Biochemist: The target is an addiction module antidote protein of the HigA family: MKQATRKPTTVGDILLYEYLEPLELKINELAEILHVHRNTVSALVNNNRKLTMDMAYRLAKAFDTSVDFWINLQTAVDLWEVENDMRVQEELSRINTAEKFISQRNLNKKAA

The starting minibinder is: MSEIAEEALEKFEEIDPDLLEILLGDGKYEQAKKLFVRIMKRHQPEFSDEQLEEVYEELVEVFQ

All structures and binding outcomes here are computed rather than measured.

Would a binder variant with Glu13→Asp and Arg42→Glu bind less well than the starting design?

Structural biologist: Yes, far less well, the predictions say. Binder Glu13 has no stable contact, but Arg42 forms a salt bridge with target Glu18 and hydrogen-bonds to the backbone of target Tyr17. The variant cannot be placed reliably. Charge reversal beside Glu18 plausibly turns attraction into repulsion.

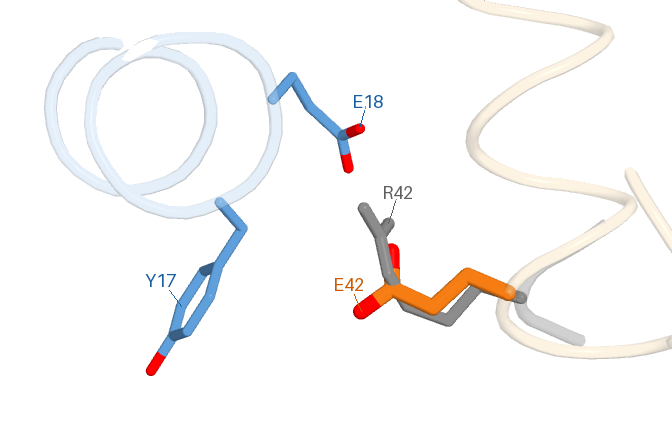
Arg42→Glu overlaid on the earlier pose, with the old side chain gray, the new one orange, and target Tyr17 and Glu18 blue. In every panel, a dashed line is a polar contact in that particular model; some don't hold up in repeat predictions, and the text doesn't count them.

Biochemist: Could Leu35→Tyr with Ile39→Phe give the binder a tighter hold?

Structural biologist: No, a much looser predicted hold. Both original residues, on binder helix 3, rest against target Glu18, and Leu35 also meets target Phe69. No dependable binding arrangement emerges, perhaps because the aromatic rings crowd this patch.

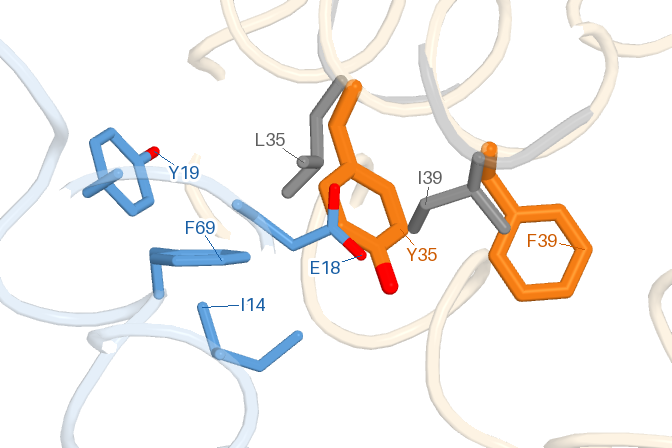
Leu35→Tyr and Ile39→Phe overlaid on the earlier pose, with target Ile14, Glu18, Tyr19 and Phe69.

Biochemist: Give me a call on Asp18→Arg with Ile22→Gln: keep, cut, or indifferent?

Structural biologist: Cut; predicted binding worsens. On binder helix 2, Ile22 covers target Phe69, Asn72 and Leu73, whereas glutamine keeps only Asn72, adding a hydrogen bond to its backbone. Binder Asp18 leans on target Ala76, while arginine merely grazes Ala76 and Leu79. Losing hydrophobic contact probably outweighs the new bond.

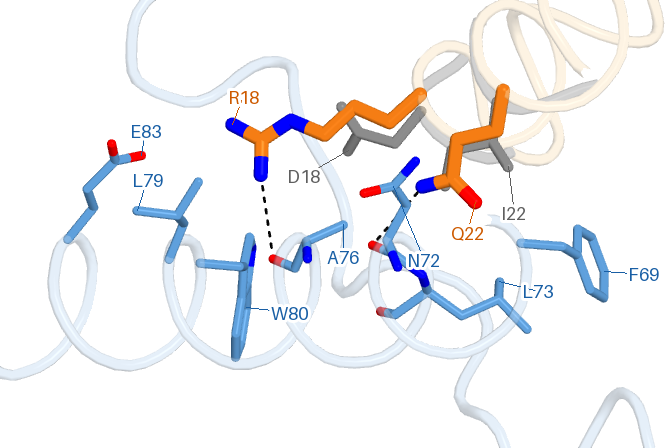
Ile22→Gln and Asp18→Arg, with target Phe69, Asn72, Leu73, Ala76 and Leu79.

Biochemist: If Gly25→Lys and Gly27→Leu were the only differences from the start, would binding remain the same?

Structural biologist: No, it is predicted to increase, making this the best design so far. Neither glycine holds a target contact, nor does the new lysine, but Leu27 reaches from a binder loop onto target Thr65 and Phe69. Binder Asp26 now hydrogen-bonds to target Ser66 through its own backbone and sits near the like-charged target Asp68, while binder Asp18 and Leu23 lose packing. Leucine's added nonpolar contact is the likeliest benefit.

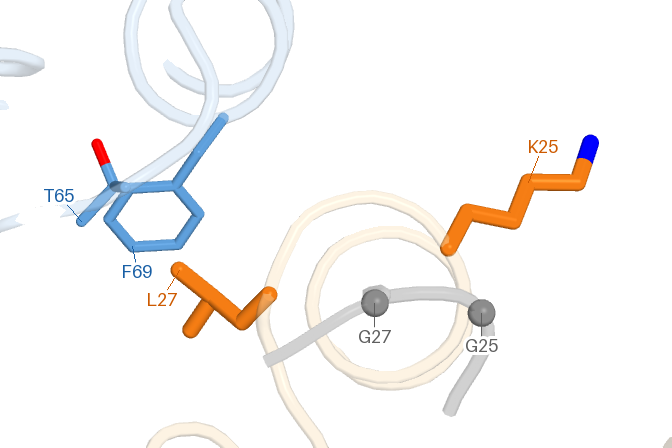
Gly27→Leu and Gly25→Lys, with the old binder overlaid on the new pose, beside target Thr65 and Phe69.

Biochemist: Tell me whether adding Asp18→Pro and Glu61→Ala affects binding.

Structural biologist: It doesn't appear to in the predictions, so neither carries forward. Binder Asp18 only brushes target Ala76, while proline meets target Met1, Ala4, Pro8 and Ala76. Binder position 61 makes no lasting contact either way. The extra contacts bring no evident gain.

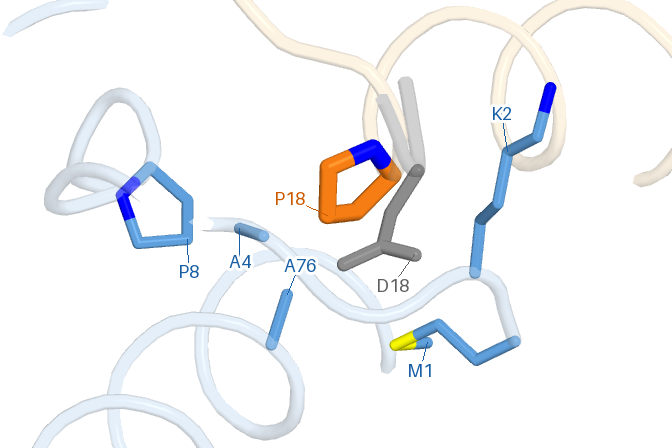
Asp18→Pro, with target Met1, Lys2, Ala4, Pro8 and Ala76.

Biochemist: Would the Glu13→Tyr, Leu19→Phe variant bind less well than the best design so far?

Structural biologist: Yes, less well, as modelled. Binder Leu19 skims target Thr9 and Leu73, and phenylalanine settles against target Ile14, Phe69 and Leu73. Binder position 13 stays unengaged. The fuller packing looks attractive, so the contacts don't explain the decline.

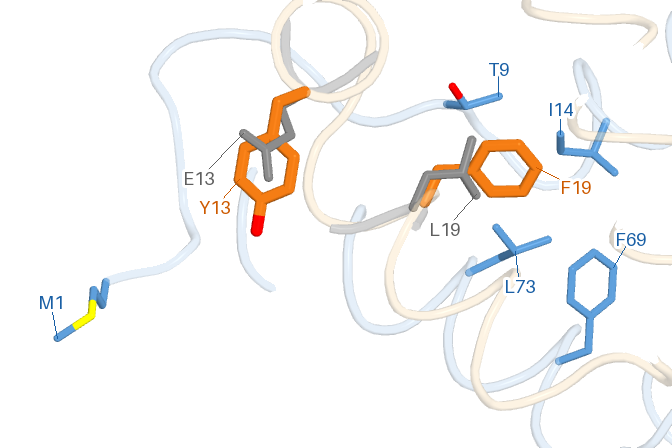
Leu19→Phe and Glu13→Tyr, with target Thr9, Ile14, Phe69 and Leu73.

Biochemist: Could Leu35→Ile with His43→Asn tighten the hold?

Structural biologist: Yes, a tighter hold is predicted, and both carry forward. Binder Ile35 keeps leucine's contacts with target Glu18 and Tyr19 but gives up Phe69, while position 43 has no steady partner before or after. Binder Ile39 also loses its packing, and Arg42 its hydrogen bond to target Tyr17. Isoleucine's shape may fit better, but these losses don't account for the gain.

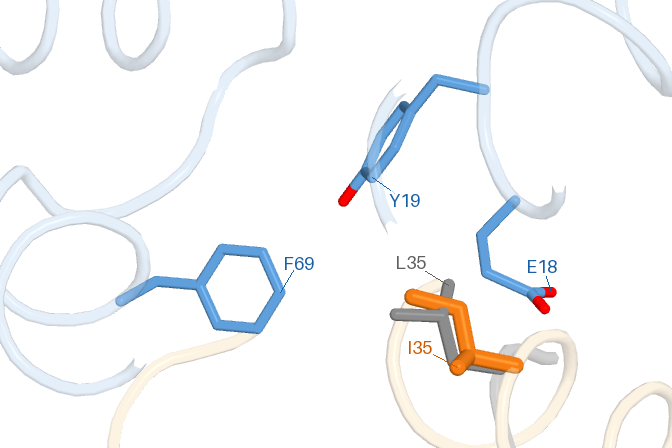
Leu35→Ile, with target Glu18, Tyr19 and Phe69.

Biochemist: Your call on Ile15→Phe with Glu57→Asp: keep, cut, or indifferent?

Structural biologist: Keep; computed binding improves, and this becomes the best design so far. On binder helix 1, Ile15 hardly reaches target Arg6, whereas phenylalanine lies against it, plausibly because aromatic rings pair well with arginine's flat, charged group. Binder Asp18 and Leu19 regain packing on target Ala76 and Ile14, though binder Glu14 loses a backbone hydrogen bond to Arg6. Neither residue at binder position 57 engages the target.

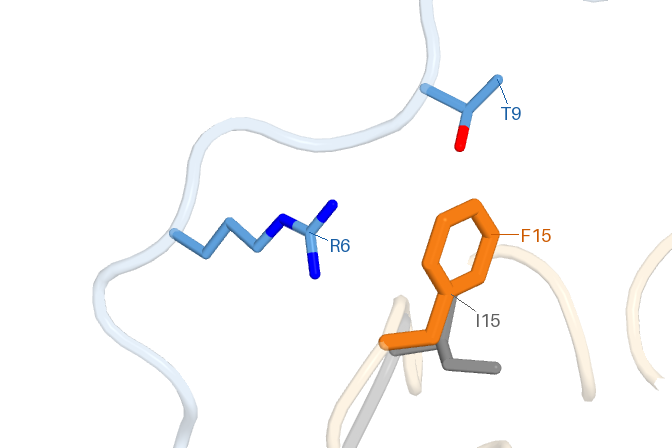
Ile15→Phe, with target Arg6 and Thr9.

Biochemist: With only Glu13→Gln and Leu27→Lys added, would binding remain the same?

Structural biologist: No, it is expected to decrease. Lysine loses binder Leu27's contacts with target Thr65 and Phe69, and binder position 13 still has no partner. Other contacts rearrange, but a charged side chain seems a poor replacement on this largely nonpolar patch.

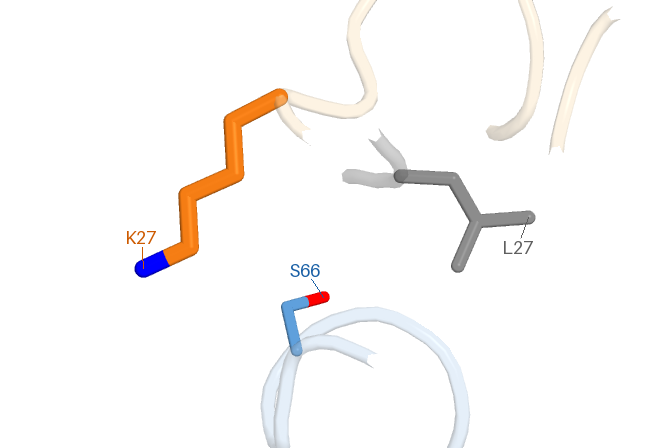
Leu27→Lys, with the old binder overlaid on the new pose, beside target Ser66.

Biochemist: Tell me whether Pro17→Ile with Ile35→Tyr affects binding.

Structural biologist: It seems to: predicted binding weakens sharply. Binder Pro17 rests on target Ala4, and binder Ile35 on target Glu18 and Tyr19, but the variant's placement is uncertain. Both variants with Tyr35 fare this way, suggesting the ring is too bulky, although neither isolates it.

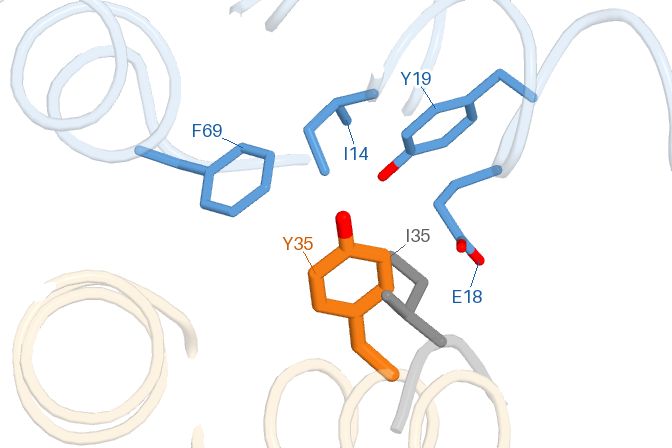
Ile35→Tyr, with target Ile14, Glu18, Tyr19 and Phe69.

Biochemist: Would the Phe12→Leu, Lys28→Thr variant bind less well?

Structural biologist: Yes, far less well, by prediction. Binder Lys28 forms a salt bridge from the loop to target Asp64, which short, neutral threonine cannot replace. Binder Gln31 also loses its hydrogen bond to target Tyr19. Binder position 12 has no stable target contact in either form, though it could influence the fold.

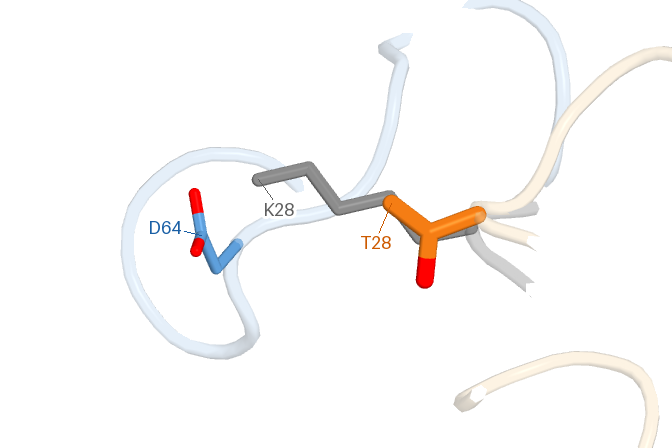
Lys28→Thr, with target Asp64.

Biochemist: Could Leu19→Phe with Arg42→Lys give a tighter hold?

Structural biologist: No, the modelled hold is far looser. Binder Phe19 adds target Phe69 and Leu73 to leucine's Ile14 contact, and binder Lys42 preserves the salt bridge to target Glu18. Binder Gln31 loses its bond to target Tyr19, but the contacts hardly explain so large a drop.

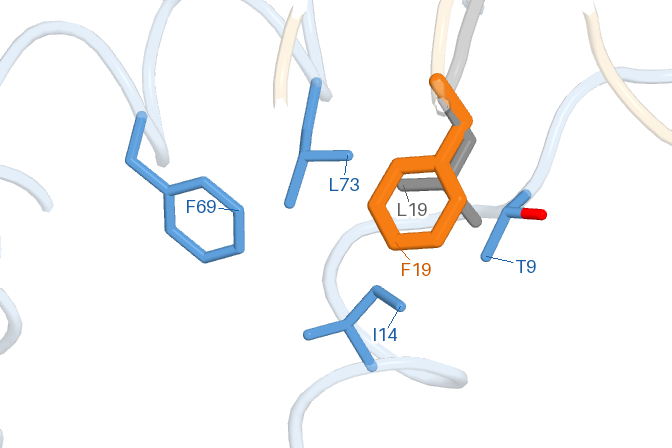
Leu19→Phe, with target Thr9, Ile14, Phe69 and Leu73.

Biochemist: Keep, cut, or indifferent on Leu27→Gly with Glu61→Lys?

Structural biologist: Cut; predicted binding worsens greatly. Glycine has no side chain to cover target Thr65 and Phe69, and binder Phe15 also comes off target Arg6. Binder position 61 has no steady contact with either charge, so the missing leucine is the likelier cause.

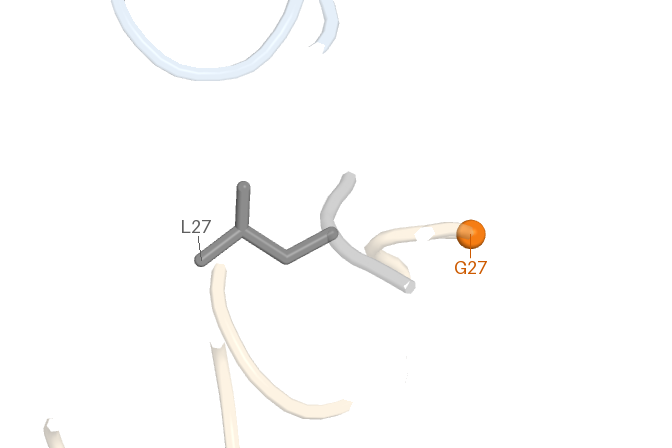
Leu27→Gly, with the old binder overlaid on the new pose and no target residue near enough to draw.

Biochemist: If Phe15→Val and Asp26→Ser were the only differences, would binding stay the same?

Structural biologist: No, computed binding decreases. Valine scarcely reaches target Arg6, where the ring lies before substitution. Binder Ser26 keeps the backbone bond to target Ser66 and the packing against Asp68 and Phe69, but loses aspartate's hydrogen bond to target Asn72. Removing the like charge beside Asp68 apparently doesn't repay these losses.

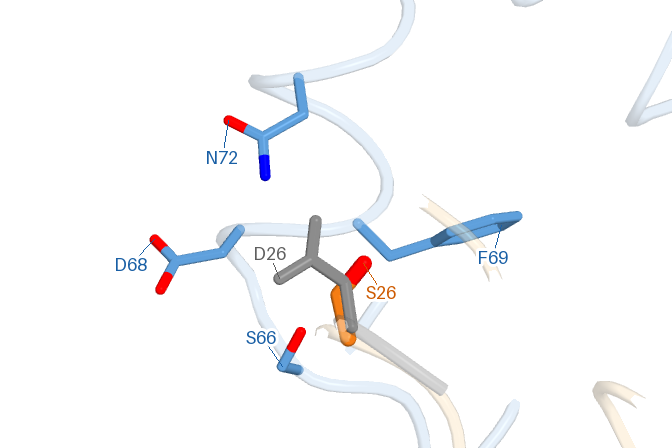
Asp26→Ser, with target Ser66, Asp68, Phe69 and Asn72.

Biochemist: Tell me whether Phe15→Gln with Leu27→Phe changes binding.

Structural biologist: It seems to: binding is predicted to be much weaker. These substitutions replace the binder's ring on target Arg6 and its leucine on target Thr65 and Phe69. Without a trustworthy model of the new complex, I can't separate losing one ring from accommodating another.

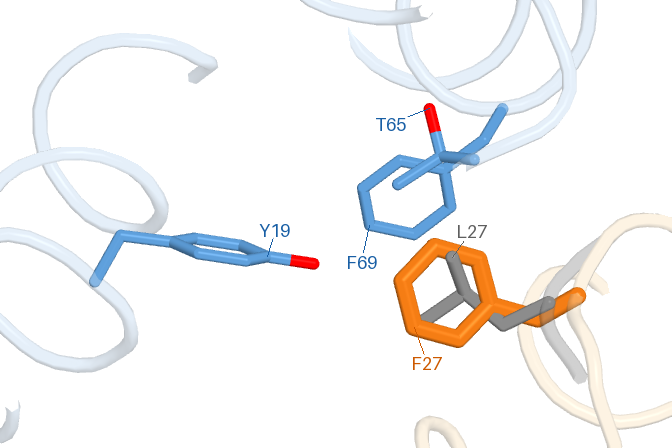
Leu27→Phe, with target Tyr19, Thr65 and Phe69.

Biochemist: Would the Arg38→Met, Ile39→Met variant bind less well than the best design so far?

Structural biologist: Yes, less well in the predictions. Binder Met38 keeps arginine's contact with target Pro22 and touches Glu18, but cannot form the salt bridge to it. Binder position 39 meets Glu18 either way. The lost charge may be responsible, though binder Asp18, Leu19 and Gln31 also lose contacts.

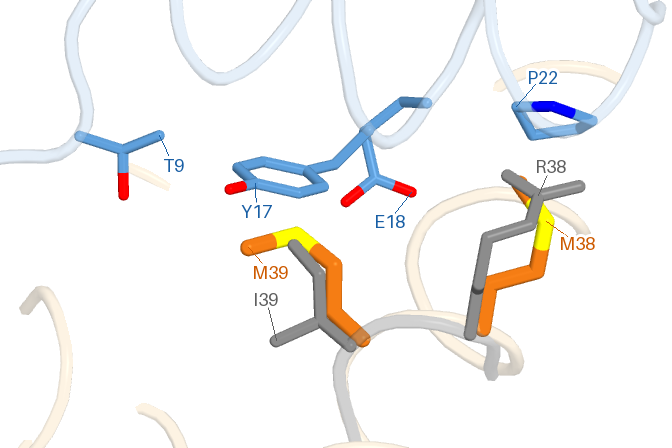
Arg38→Met and Ile39→Met, with target Thr9, Tyr17, Glu18 and Pro22.

Biochemist: Could Glu14→Pro with Ile22→Val strengthen the hold?

Structural biologist: No, a far looser hold is expected. Binder Val22 still meets target Phe69, Asn72 and Leu73. Binder Pro14 gains a backbone hydrogen bond to target Arg6, but binder Phe15 loses its packing there, and Gln31 its bond to target Tyr19. Proline may distort helix 1, or the smaller valine may fill its site less well.

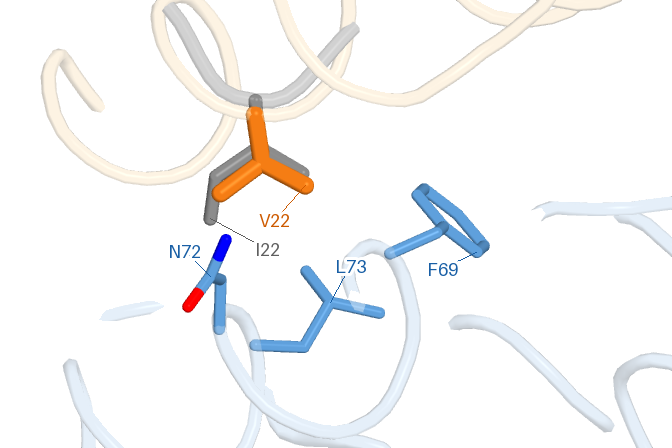
Ile22→Val, with target Phe69, Asn72 and Leu73.

Biochemist: Give me a call on Lys28→Thr with Ile39→Lys.

Structural biologist: Cut; modelled binding is far worse. Threonine again forfeits the salt bridge to target Asp64. Binder Ile39 sits against target Glu18, whereas lysine only brushes it and target Thr9, forming no replacement bridge. Two steep declines with Thr28 suggest that Lys28 matters, though each includes another substitution.

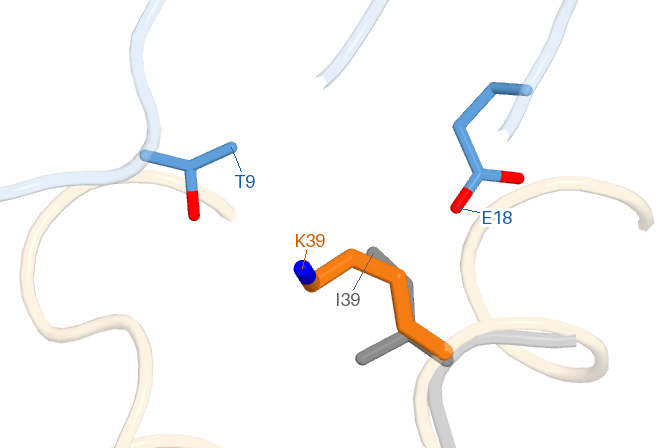
Ile39→Lys, with target Thr9 and Glu18.

Biochemist: With Glu13→Asn and Arg38→Lys as the only changes, would binding remain the same?

Structural biologist: No, it is predicted to fall steeply. Binder Lys38 trades arginine's salt bridge with target Glu18 and contact with Pro22 for a hydrogen bond to the backbone of target Tyr17. Binder Leu19 slips off target Ile14, and binder position 13 remains unengaged. Positive charge alone seems insufficient at position 38.

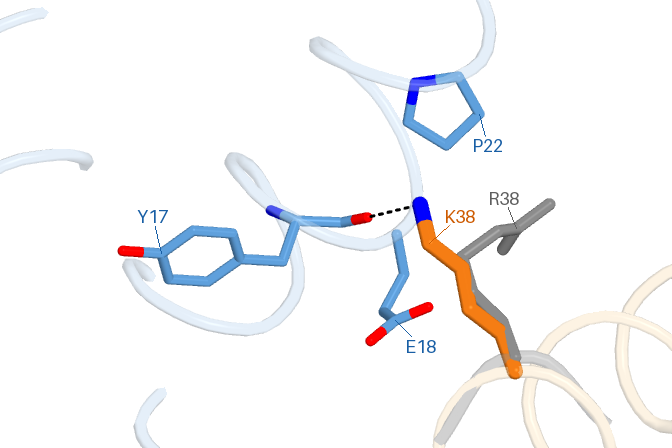
Arg38→Lys, with target Tyr17, Glu18 and Pro22.

Biochemist: Which design is best overall?

Structural biologist: The one carrying Ile15→Phe, Gly25→Lys, Gly27→Leu, Leu35→Ile, His43→Asn and Glu57→Asp. It is predicted to bind far better than the start, with a confidently modelled interface.

Its sequence is: MSEIAEEALEKFEEFDPDLLEILLKDLKYEQAKKIFVRIMKRNQPEFSDEQLEEVYDELVEVFQ

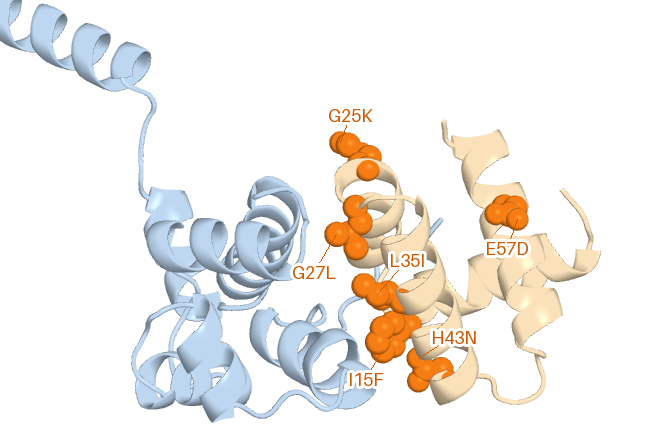
The final complex, with the target pale blue, the binder pale orange, and side chains that differ from the start as orange spheres.

Biochemist: What does this target want from a binder?

Structural biologist: The predictions favor medium-sized aliphatic side chains at the center: binder Ile22 and Leu27 around target Phe69, Leu19 on target Ile14, and Ile35 and Ile39 against target Glu18. They also favor an aromatic ring at binder position 15 for target Arg6.

Around that packing, they favor binder Lys28 for target Asp64 and arginines at binder positions 38 and 42 for target Glu18. Binder Asp16, Asp26 and Gln31 supply hydrogen bonds to target Thr9, Asn72 and Tyr19, respectively.

Because the substitutions come in pairs, each preference is an inference. Still, the predictions argue against aromatic rings at binder positions 19, 27, 35 and 39, smaller or polar residues at 22 and 27, and replacing the salt-bridging residues, even by swapping arginine for lysine.